A tryptophan flanked by histidines marks a loop on the target, an anti-anti-sigma factor from Propionibacteriales, possibly represented here by a single domain. Nearby helices carry a mixture of leucines, glutamates and arginines. The binder is an antibody Fv. All structures and binding effects described here come from computation, not measurement.

Target sequence: MRDVEVVDRGSHEIVVFLRGDIDDAMEHDLRAALREIALLEEINDLDRVVVDARDVTTMGRAGLCFLLNLERYGEGRFEVDLSALSRPALRALERSHWHHLPVEA

Starting design: VH: QVQLVQSGAEVKKPGASVKVSCKVSGYTFIVYTIHWVRQAPGKGLEWMGGFFRADGEAIYAQKFQGRVTMTEDTSTDTAYMELSSLRSEDTAVYYCATMPPRLGPPKYGIPWGRGTLVTVSS VL: QSALTQPPSASGSPGQSVTISCTGTSSDIGGNDLVSWYQQHPGKAPKLMIYEVSRRPSGVPDRFSGSKSGNTASLTVSGLQAEDEADYYCSSVDIEEESLVFGTGTKVTVL

A model of the two together, with the target as the first chain:
């Protein structure tokens, strides 16, 4: 299983669900999710985006880049909440300190 | 906001070991790599190693390999650094620290502990 | 891994600018953007002033700026004030050795 789902909760809040194996095969879906969040921000001026990744079983480079790009886009726009990560996602995030990750230009 | 609270000063004899604690509080749900950095009197900062809290693995600076152990008690969110076979040149302030996060601005803080003075004298 | 090389001291008068260099190798300064600068007053823990080469944490004034070119990073402190008198350390990540490396330190004096 691998899935990304953007859910508008109203009240200027979005939840992004990540589930299963978040690998490079998901690159297109992750870019689409980021574009959807950006569009919703332009329309509704978001306060907060929650990343719910409790069901992530692996987090690869594409998933890490998605999180980095979301954080960068949210600077000055909205808060990104990363408190709901699975242990595999947390491990990948900690290990990313030793890897070069591209940022969206 | 994340805070790092360190144990108090220690006086040790050469050949002994010291174990310094560092309690992590605040955003404890977010896992931070805990780094240990020391500073001898009048000298610069020296990285000793880091502990990856998500997988319980440590990396050590080559200079300290074999003398240092970094661990955590997850039930109390307390990191530990133990340095063995102490010498007078190990006299230093020992800091626990988080480093700037990979993801964006450091909204969770980038705390250093206040430091723990370890004095090694005969 | 050797420490990153910094000048041992630098000085300027109030209102002037001081630039501190931090020289490493292609495996650290030259190899990634994980370059930080720390300010340390006597008896205090270091404080992060710059991360990712040029970014400022919240609460750090914009008179602190960072850059890099090749294997050398630079910190510039403009509009010098008395409280800027401190020791300054750069740091980088050596990706090949999986280690953090600090610079040798620079004592900044405000004349």

Numbering runs sequentially along each chain rather than following an antibody convention. Binder residues are labelled VH or VL, and all others belong to the target.

In the starting model, VH CDR-H1 and CDR-H2 gather around target Glu94 and Arg95, while CDR-H3 reaches toward Leu67, Leu68 and Leu93. VL meets His97 and Trp98 and forms salt bridges with Arg72 and Glu75.

The first candidate, with serine in place of VH Ile30 and phenylalanine in place of VH Tyr108, is expected to bind more weakly than the starting design. VH Ile30, in CDR-H1, only grazes target Leu82, and VH Tyr108, in CDR-H3, makes no consistent contact. The candidate cannot be placed reliably on the target, and these sparse contacts do not explain the loss.

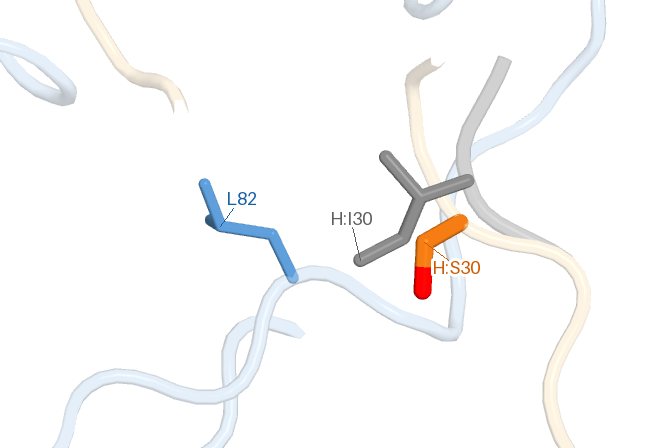
Serine in place of VH Ile30 near target Leu82, with the old side chain gray, the new one orange and target residues blue. Here and below, any dashes link polar atoms that lie close in one sampled model; only those that persist from model to model count as bonds in the text.

Following the substitution of lysine for VH Tyr32 and histidine for VH Pro100, the predicted complex is less stable. The original residues, in CDR-H1 and CDR-H3, merely brush target Glu94 and His97, respectively. The new arrangement is uncertain, but either ring may help shape its loop, a role that target contacts would not reveal.

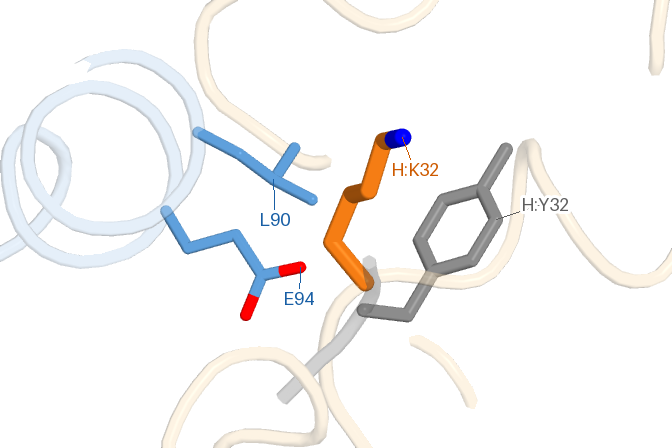
Lysine in place of VH Tyr32, with target Leu90 and Glu94.

The prediction for threonine in place of VH Tyr32, together with tyrosine in place of VL Arg55, is a loss of binding. VL Arg55, in CDR-L2, lies close to the like-charged target Arg72 but forms a salt bridge with Glu75. Tyrosine would remove both repulsion and attraction. With no dependable model and VH Tyr32 also changed, the cause stays unassigned, and the starting design stands.

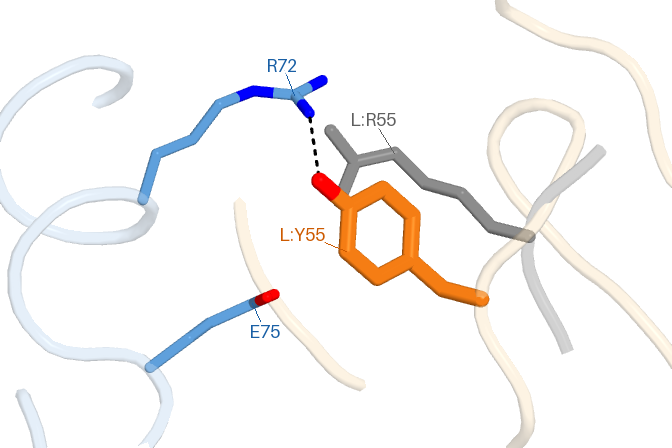
Tyrosine in place of VL Arg55, with target Arg72 and Glu75.

The sequence containing leucine in place of VH Arg102 and threonine in place of VL Val93 is predicted to bind about as tightly as the starting design. VH Arg102, in CDR-H3, rests against target Ser96 and hydrogen-bonds to the His99 backbone; VL Val93, in CDR-L3, touches Trp98. The new contacts are unclear, so the result only hints at tolerance. Neither substitution is kept.

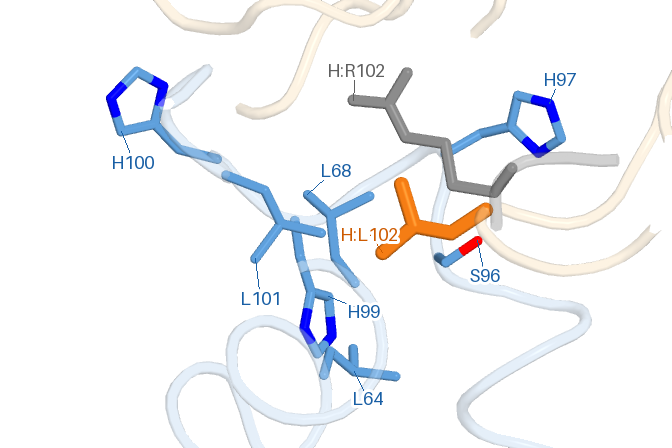
Leucine in place of VH Arg102, with target residues including Leu68, Ser96, His99 and Leu101.

With threonine present in place of VH Ala54, the binder's modelled hold on the target tightens. The alanine, in CDR-H2, makes backbone hydrogen bonds with target Arg87 and Glu94 and lies against Leu90 and Arg91. Threonine preserves these contacts, fits against Glu94 and adds a hydrogen bond to it. A small side chain with a hydroxyl plausibly suits this spot beside a carboxylate.

Elsewhere, VH Ile30 settles against Leu82 and VH Thr33 against Glu94, while VH Lys107 loses a hydrogen bond to the Val80 backbone. This candidate becomes the best design so far.

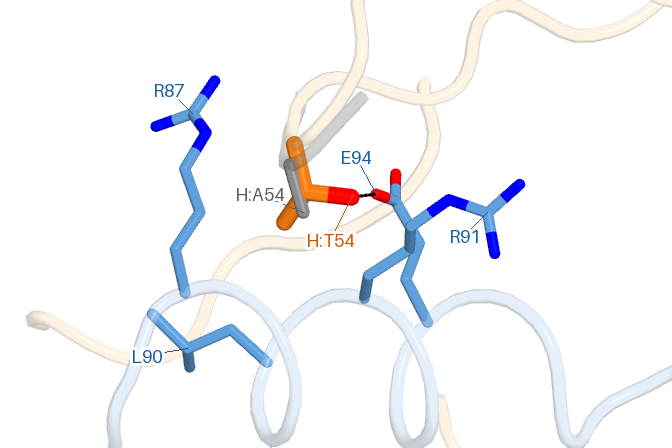
Threonine in place of VH Ala54, with target Arg87, Leu90, Arg91 and Glu94.

With valine in place of VH Ile30 and isoleucine in place of VH Thr33, computed binding comes out far weaker than for the best design so far. VH Thr33, in CDR-H1, hydrogen-bonds to target Glu94, and isoleucine would put hydrocarbon beside that charge. Valine would also shorten the reach toward Leu82. Either could matter, and the candidate yields no trustworthy structure to distinguish them.

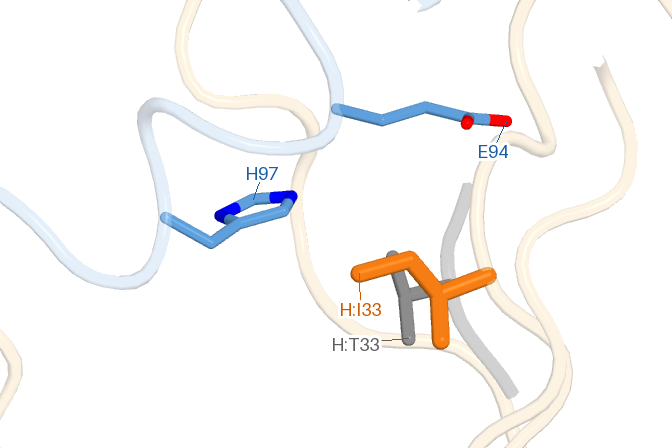
Isoleucine in place of VH Thr33, with target Glu94 and His97.

Glutamine in place of VL Glu98 is expected to leave binding essentially as it is. Both side chains lie against target Trp98 from CDR-L3, suggesting that this contact does not need a negative charge. VH Arg102 loses its hydrogen bond to the His99 backbone at no evident cost. The glutamate stays.

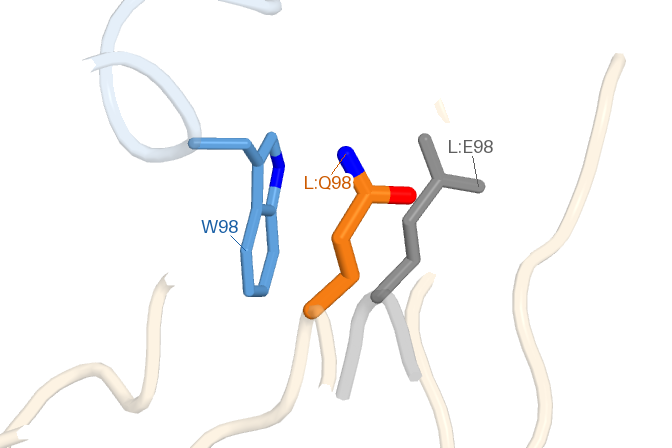
Glutamine in place of VL Glu98, beside target Trp98.

Following the introduction of lysine in place of VH Phe52 and glutamate in place of VH Thr54, the modelled complex is much less stable. The phenylalanine, in CDR-H2, spans target Glu94, Arg95 and Trp98. Lysine would trade that broad ring for a positive charge near Arg95, while glutamate would bring a negative charge to Glu94. Both are plausible penalties, though they are not separated and the binding geometry is unresolved.

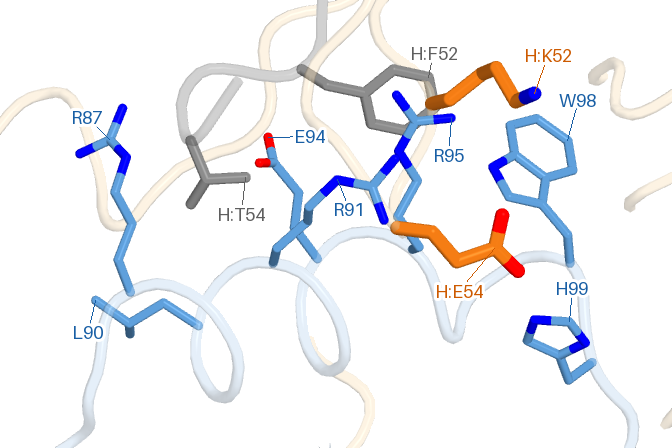
Lysine in place of VH Phe52 and glutamate in place of VH Thr54, overlaid on the earlier design's pose, with target residues including Arg91, Glu94, Arg95 and Trp98.

The computed verdict on tyrosine in place of VH Arg102 is a loss of binding. Tyrosine keeps the contacts with target Ser96 and Leu101 and the hydrogen bond to the His99 backbone, and adds contact with His97. However, the hydrogen bond to the Leu101 backbone disappears, and VH Leu103 parts from Glu71. Since leucine appeared tolerated here in a paired substitution, the rigid ring may be more of a problem than the missing charge. Arginine is retained.

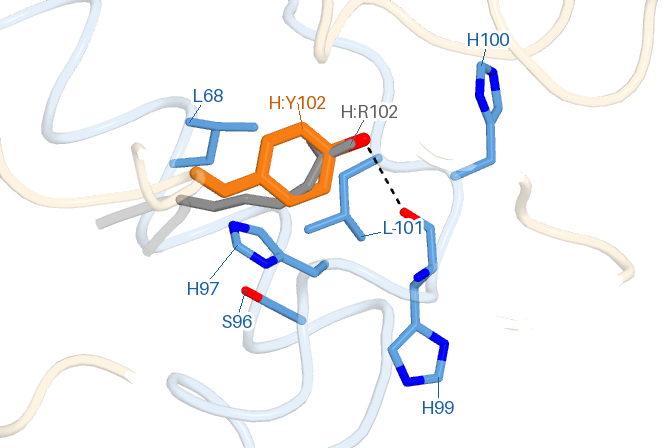
Tyrosine in place of VH Arg102, with target residues including Ser96, His97, His99 and Leu101.

The candidate containing aspartate in place of VL Leu34 is predicted to bind with roughly unchanged tightness. Leucine, in CDR-L1, leans against target His97; aspartate keeps that contact and adds a hydrogen bond. Meanwhile VH Arg102 loses its hydrogen bond to the His99 backbone. The effects may offset each other, and the substitution is not carried forward.

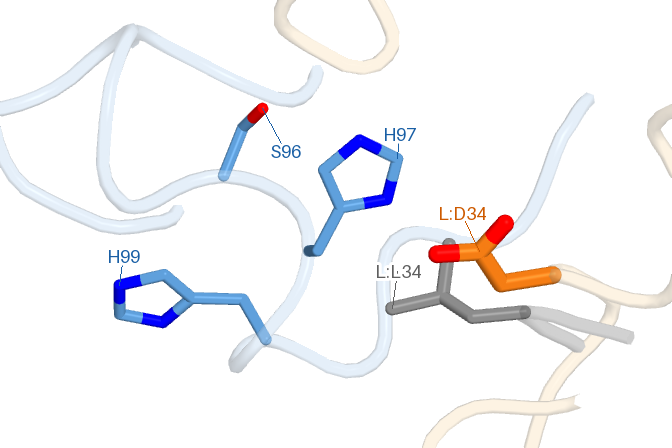
Aspartate in place of VL Leu34, with target Ser96, His97 and His99.

When leucine stands in place of VL Ile95 and glutamine in place of VL Glu98, the predicted hold on the target loosens greatly. VL Ile95, in CDR-L3, only skims target Trp98, and the candidate has no well-defined placement. Glutamine alone was neutral in this same design, so suspicion falls on the leucine, alone or in combination. Isoleucine's branching near the backbone may help shape the loop.

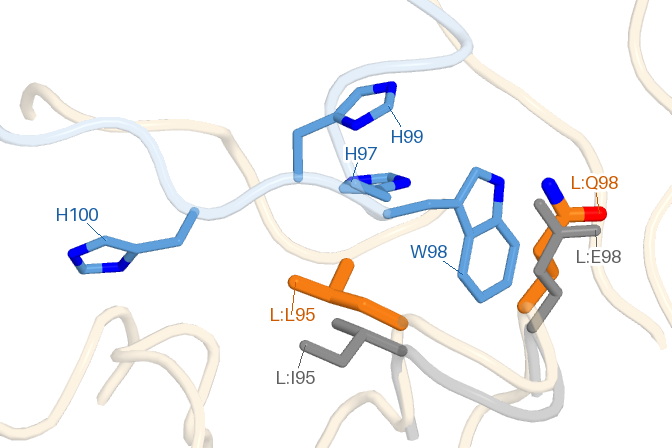
Leucine in place of VL Ile95 and glutamine in place of VL Glu98, overlaid on the earlier design's pose, with target His97, Trp98, His99 and His100.

With tyrosine in place of VL Glu98 and arginine in place of VL Ser99, predicted binding falls far below that of the best design so far. The glutamate lies against target Trp98, and the serine just reaches it. The larger side chains could crowd this end of CDR-L3 and make it more positive, but without a reliable structure this remains conjecture.

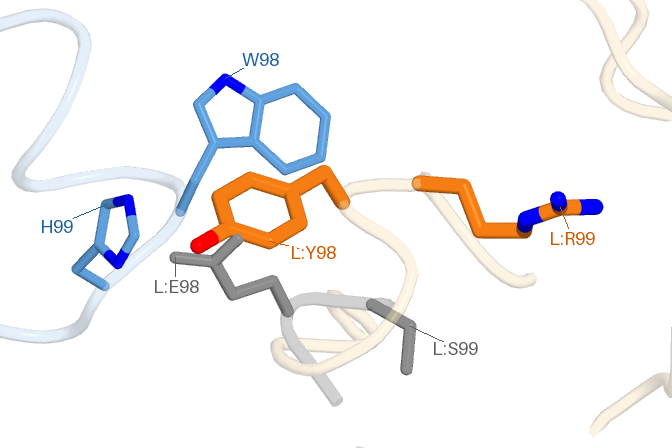
Tyrosine in place of VL Glu98 and arginine in place of VL Ser99, with target Trp98 and His99.

Valine in place of VH Leu103, combined with leucine in place of VH Gly104, is expected to improve binding greatly. The smaller valine keeps this part of CDR-H3 against target Leu67, Leu68 and Leu93, while giving up contact with Glu71. The glycine's backbone hydrogen bond to Glu71 also goes, and the new leucine reaches Leu82. The pair probably covers the target's nonpolar surface better, although neither substitution can be credited alone.

VH Val31 also gains contact with Leu93 and VL Ile95 with Trp98, while VH Ile30 leaves Leu82 and VH Phe52 leaves Trp98. Both substitutions join VH Thr54 in the best design so far.

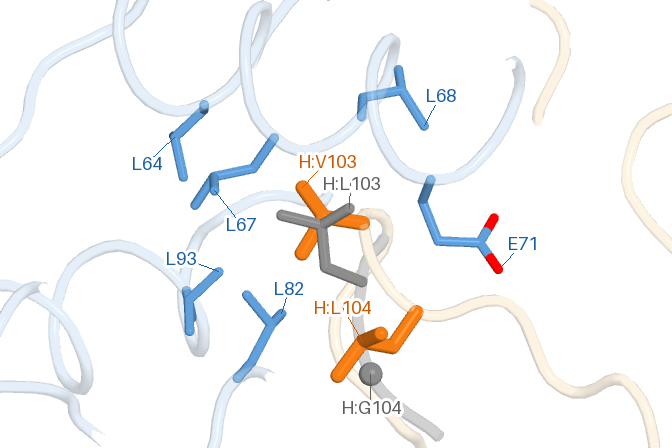
Valine in place of VH Leu103 and leucine in place of VH Gly104, with target residues including Leu67, Leu68, Glu71, Leu82 and Leu93.

Following the substitution of aspartate for VL Leu34 in this updated design, the computed complex is more stable. A hydrogen bond to target His97 replaces the leucine's nonpolar contact. VH Pro100 gains a backbone hydrogen bond to the same histidine, VH Val31 meets Glu94, and VH Phe52 returns to Trp98. VH Arg102 loses its hydrogen bonds to the His99 and Leu101 backbones, and VH Lys107 its salt bridge with Glu71.

The same substitution was neutral earlier, so its value seems to depend on the altered CDR-H3, which may let both chains engage His97 together. The aspartate is carried forward.

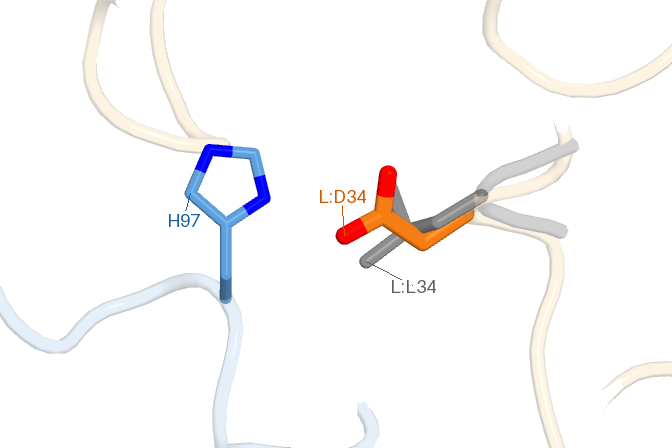
Aspartate in place of VL Leu34, beside target His97.

The prediction for glutamine in place of VL Glu98 is again no real change in binding. The glutamate now only grazes target Trp98, whereas glutamine sits against it and gains a backbone hydrogen bond. Closer contact evidently need not bring an advantage, and the substitution is set aside.

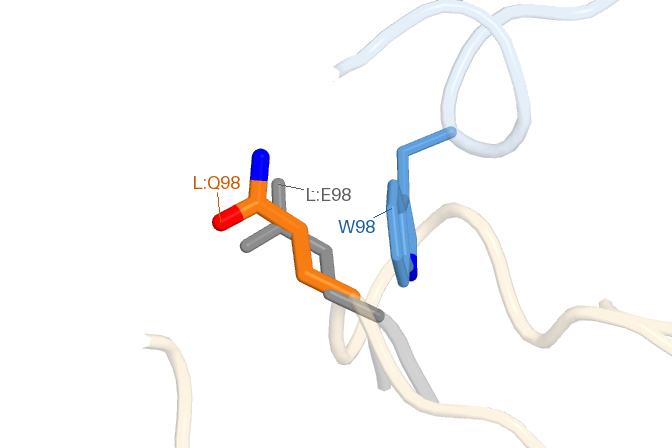
Glutamine in place of VL Glu98, next to target Trp98.

The sequence containing alanine in place of VL Val93 is predicted to bind about as tightly as the best design so far. Valine touches target His97 and Trp98, but alanine reaches only His97, and VL Ile95 loses contact with His100. Possibly in compensation, VL Ser99 gains a backbone hydrogen bond to Trp98, VL Asp34 fits against His97, and VH Arg102 regains its hydrogen bond to the Leu101 backbone. Valine remains.

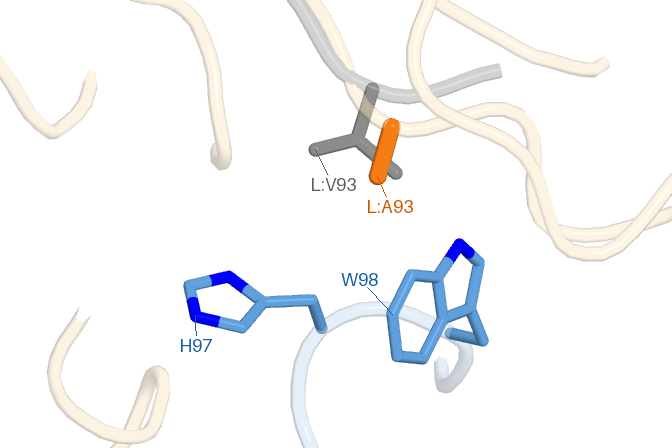
Alanine in place of VL Val93, with target His97 and Trp98.

The best design overall carries VH Thr54, VH Val103, VH Leu104 and VL Asp34. It is predicted to bind far better than the starting design, and its interface is modelled with confidence.

Final design: VH: QVQLVQSGAEVKKPGASVKVSCKVSGYTFIVYTIHWVRQAPGKGLEWMGGFFRTDGEAIYAQKFQGRVTMTEDTSTDTAYMELSSLRSEDTAVYYCATMPPRVLPPKYGIPWGRGTLVTVSS VL: QSALTQPPSASGSPGQSVTISCTGTSSDIGGNDDVSWYQQHPGKAPKLMIYEVSRRPSGVPDRFSGSKSGNTASLTVSGLQAEDEADYYCSSVDIEEESLVFGTGTKVTVL

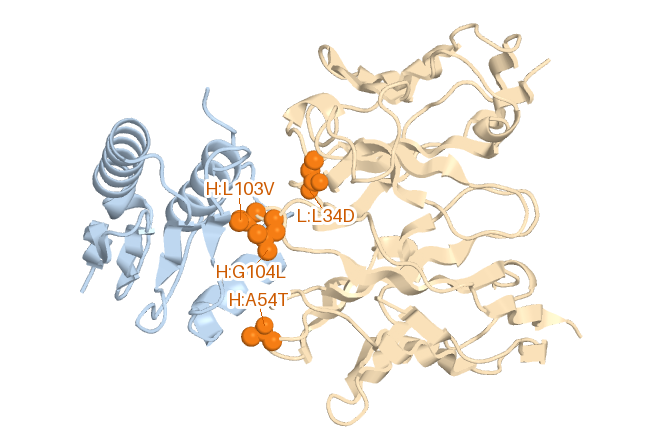
The whole final complex, with the target pale blue, the binder pale orange and side chains that differ from the start as orange spheres.

For this target, the predictions favor nonpolar coverage of the leucines, with well-placed polar partners nearby. VH Val103 and VH Leu104 together cover Leu67, Leu68, Leu82 and Leu93. Glu94 is best served by a small hydrogen-bonding side chain at VH 54, with VH Thr33 and the ring of VH Phe52 alongside. His97 favors aspartate at VL 34 once that CDR-H3 pair is present, and Trp98 lies among VH Phe52, VH Ile59, VL Val93 and VL Ile95. Salt bridges complete the modelled interface: VH Asp55 and VH Glu57 with Arg95, VL Glu52 with Arg72, and VL Arg55 with Glu75.

The predictions leave room for alanine at VL 93 and glutamine at VL 98. They disfavor tyrosine at VH 102 and, on the less specific evidence of paired substitutions, new charges at VH 52 and 54, a nonpolar residue at VH 33, leucine at VL 95 and added bulk at VL 98 and 99. Lightly contacting residues such as VH Ile30 and VH Tyr32 also deserve caution, since every candidate that replaces one is predicted to bind more weakly.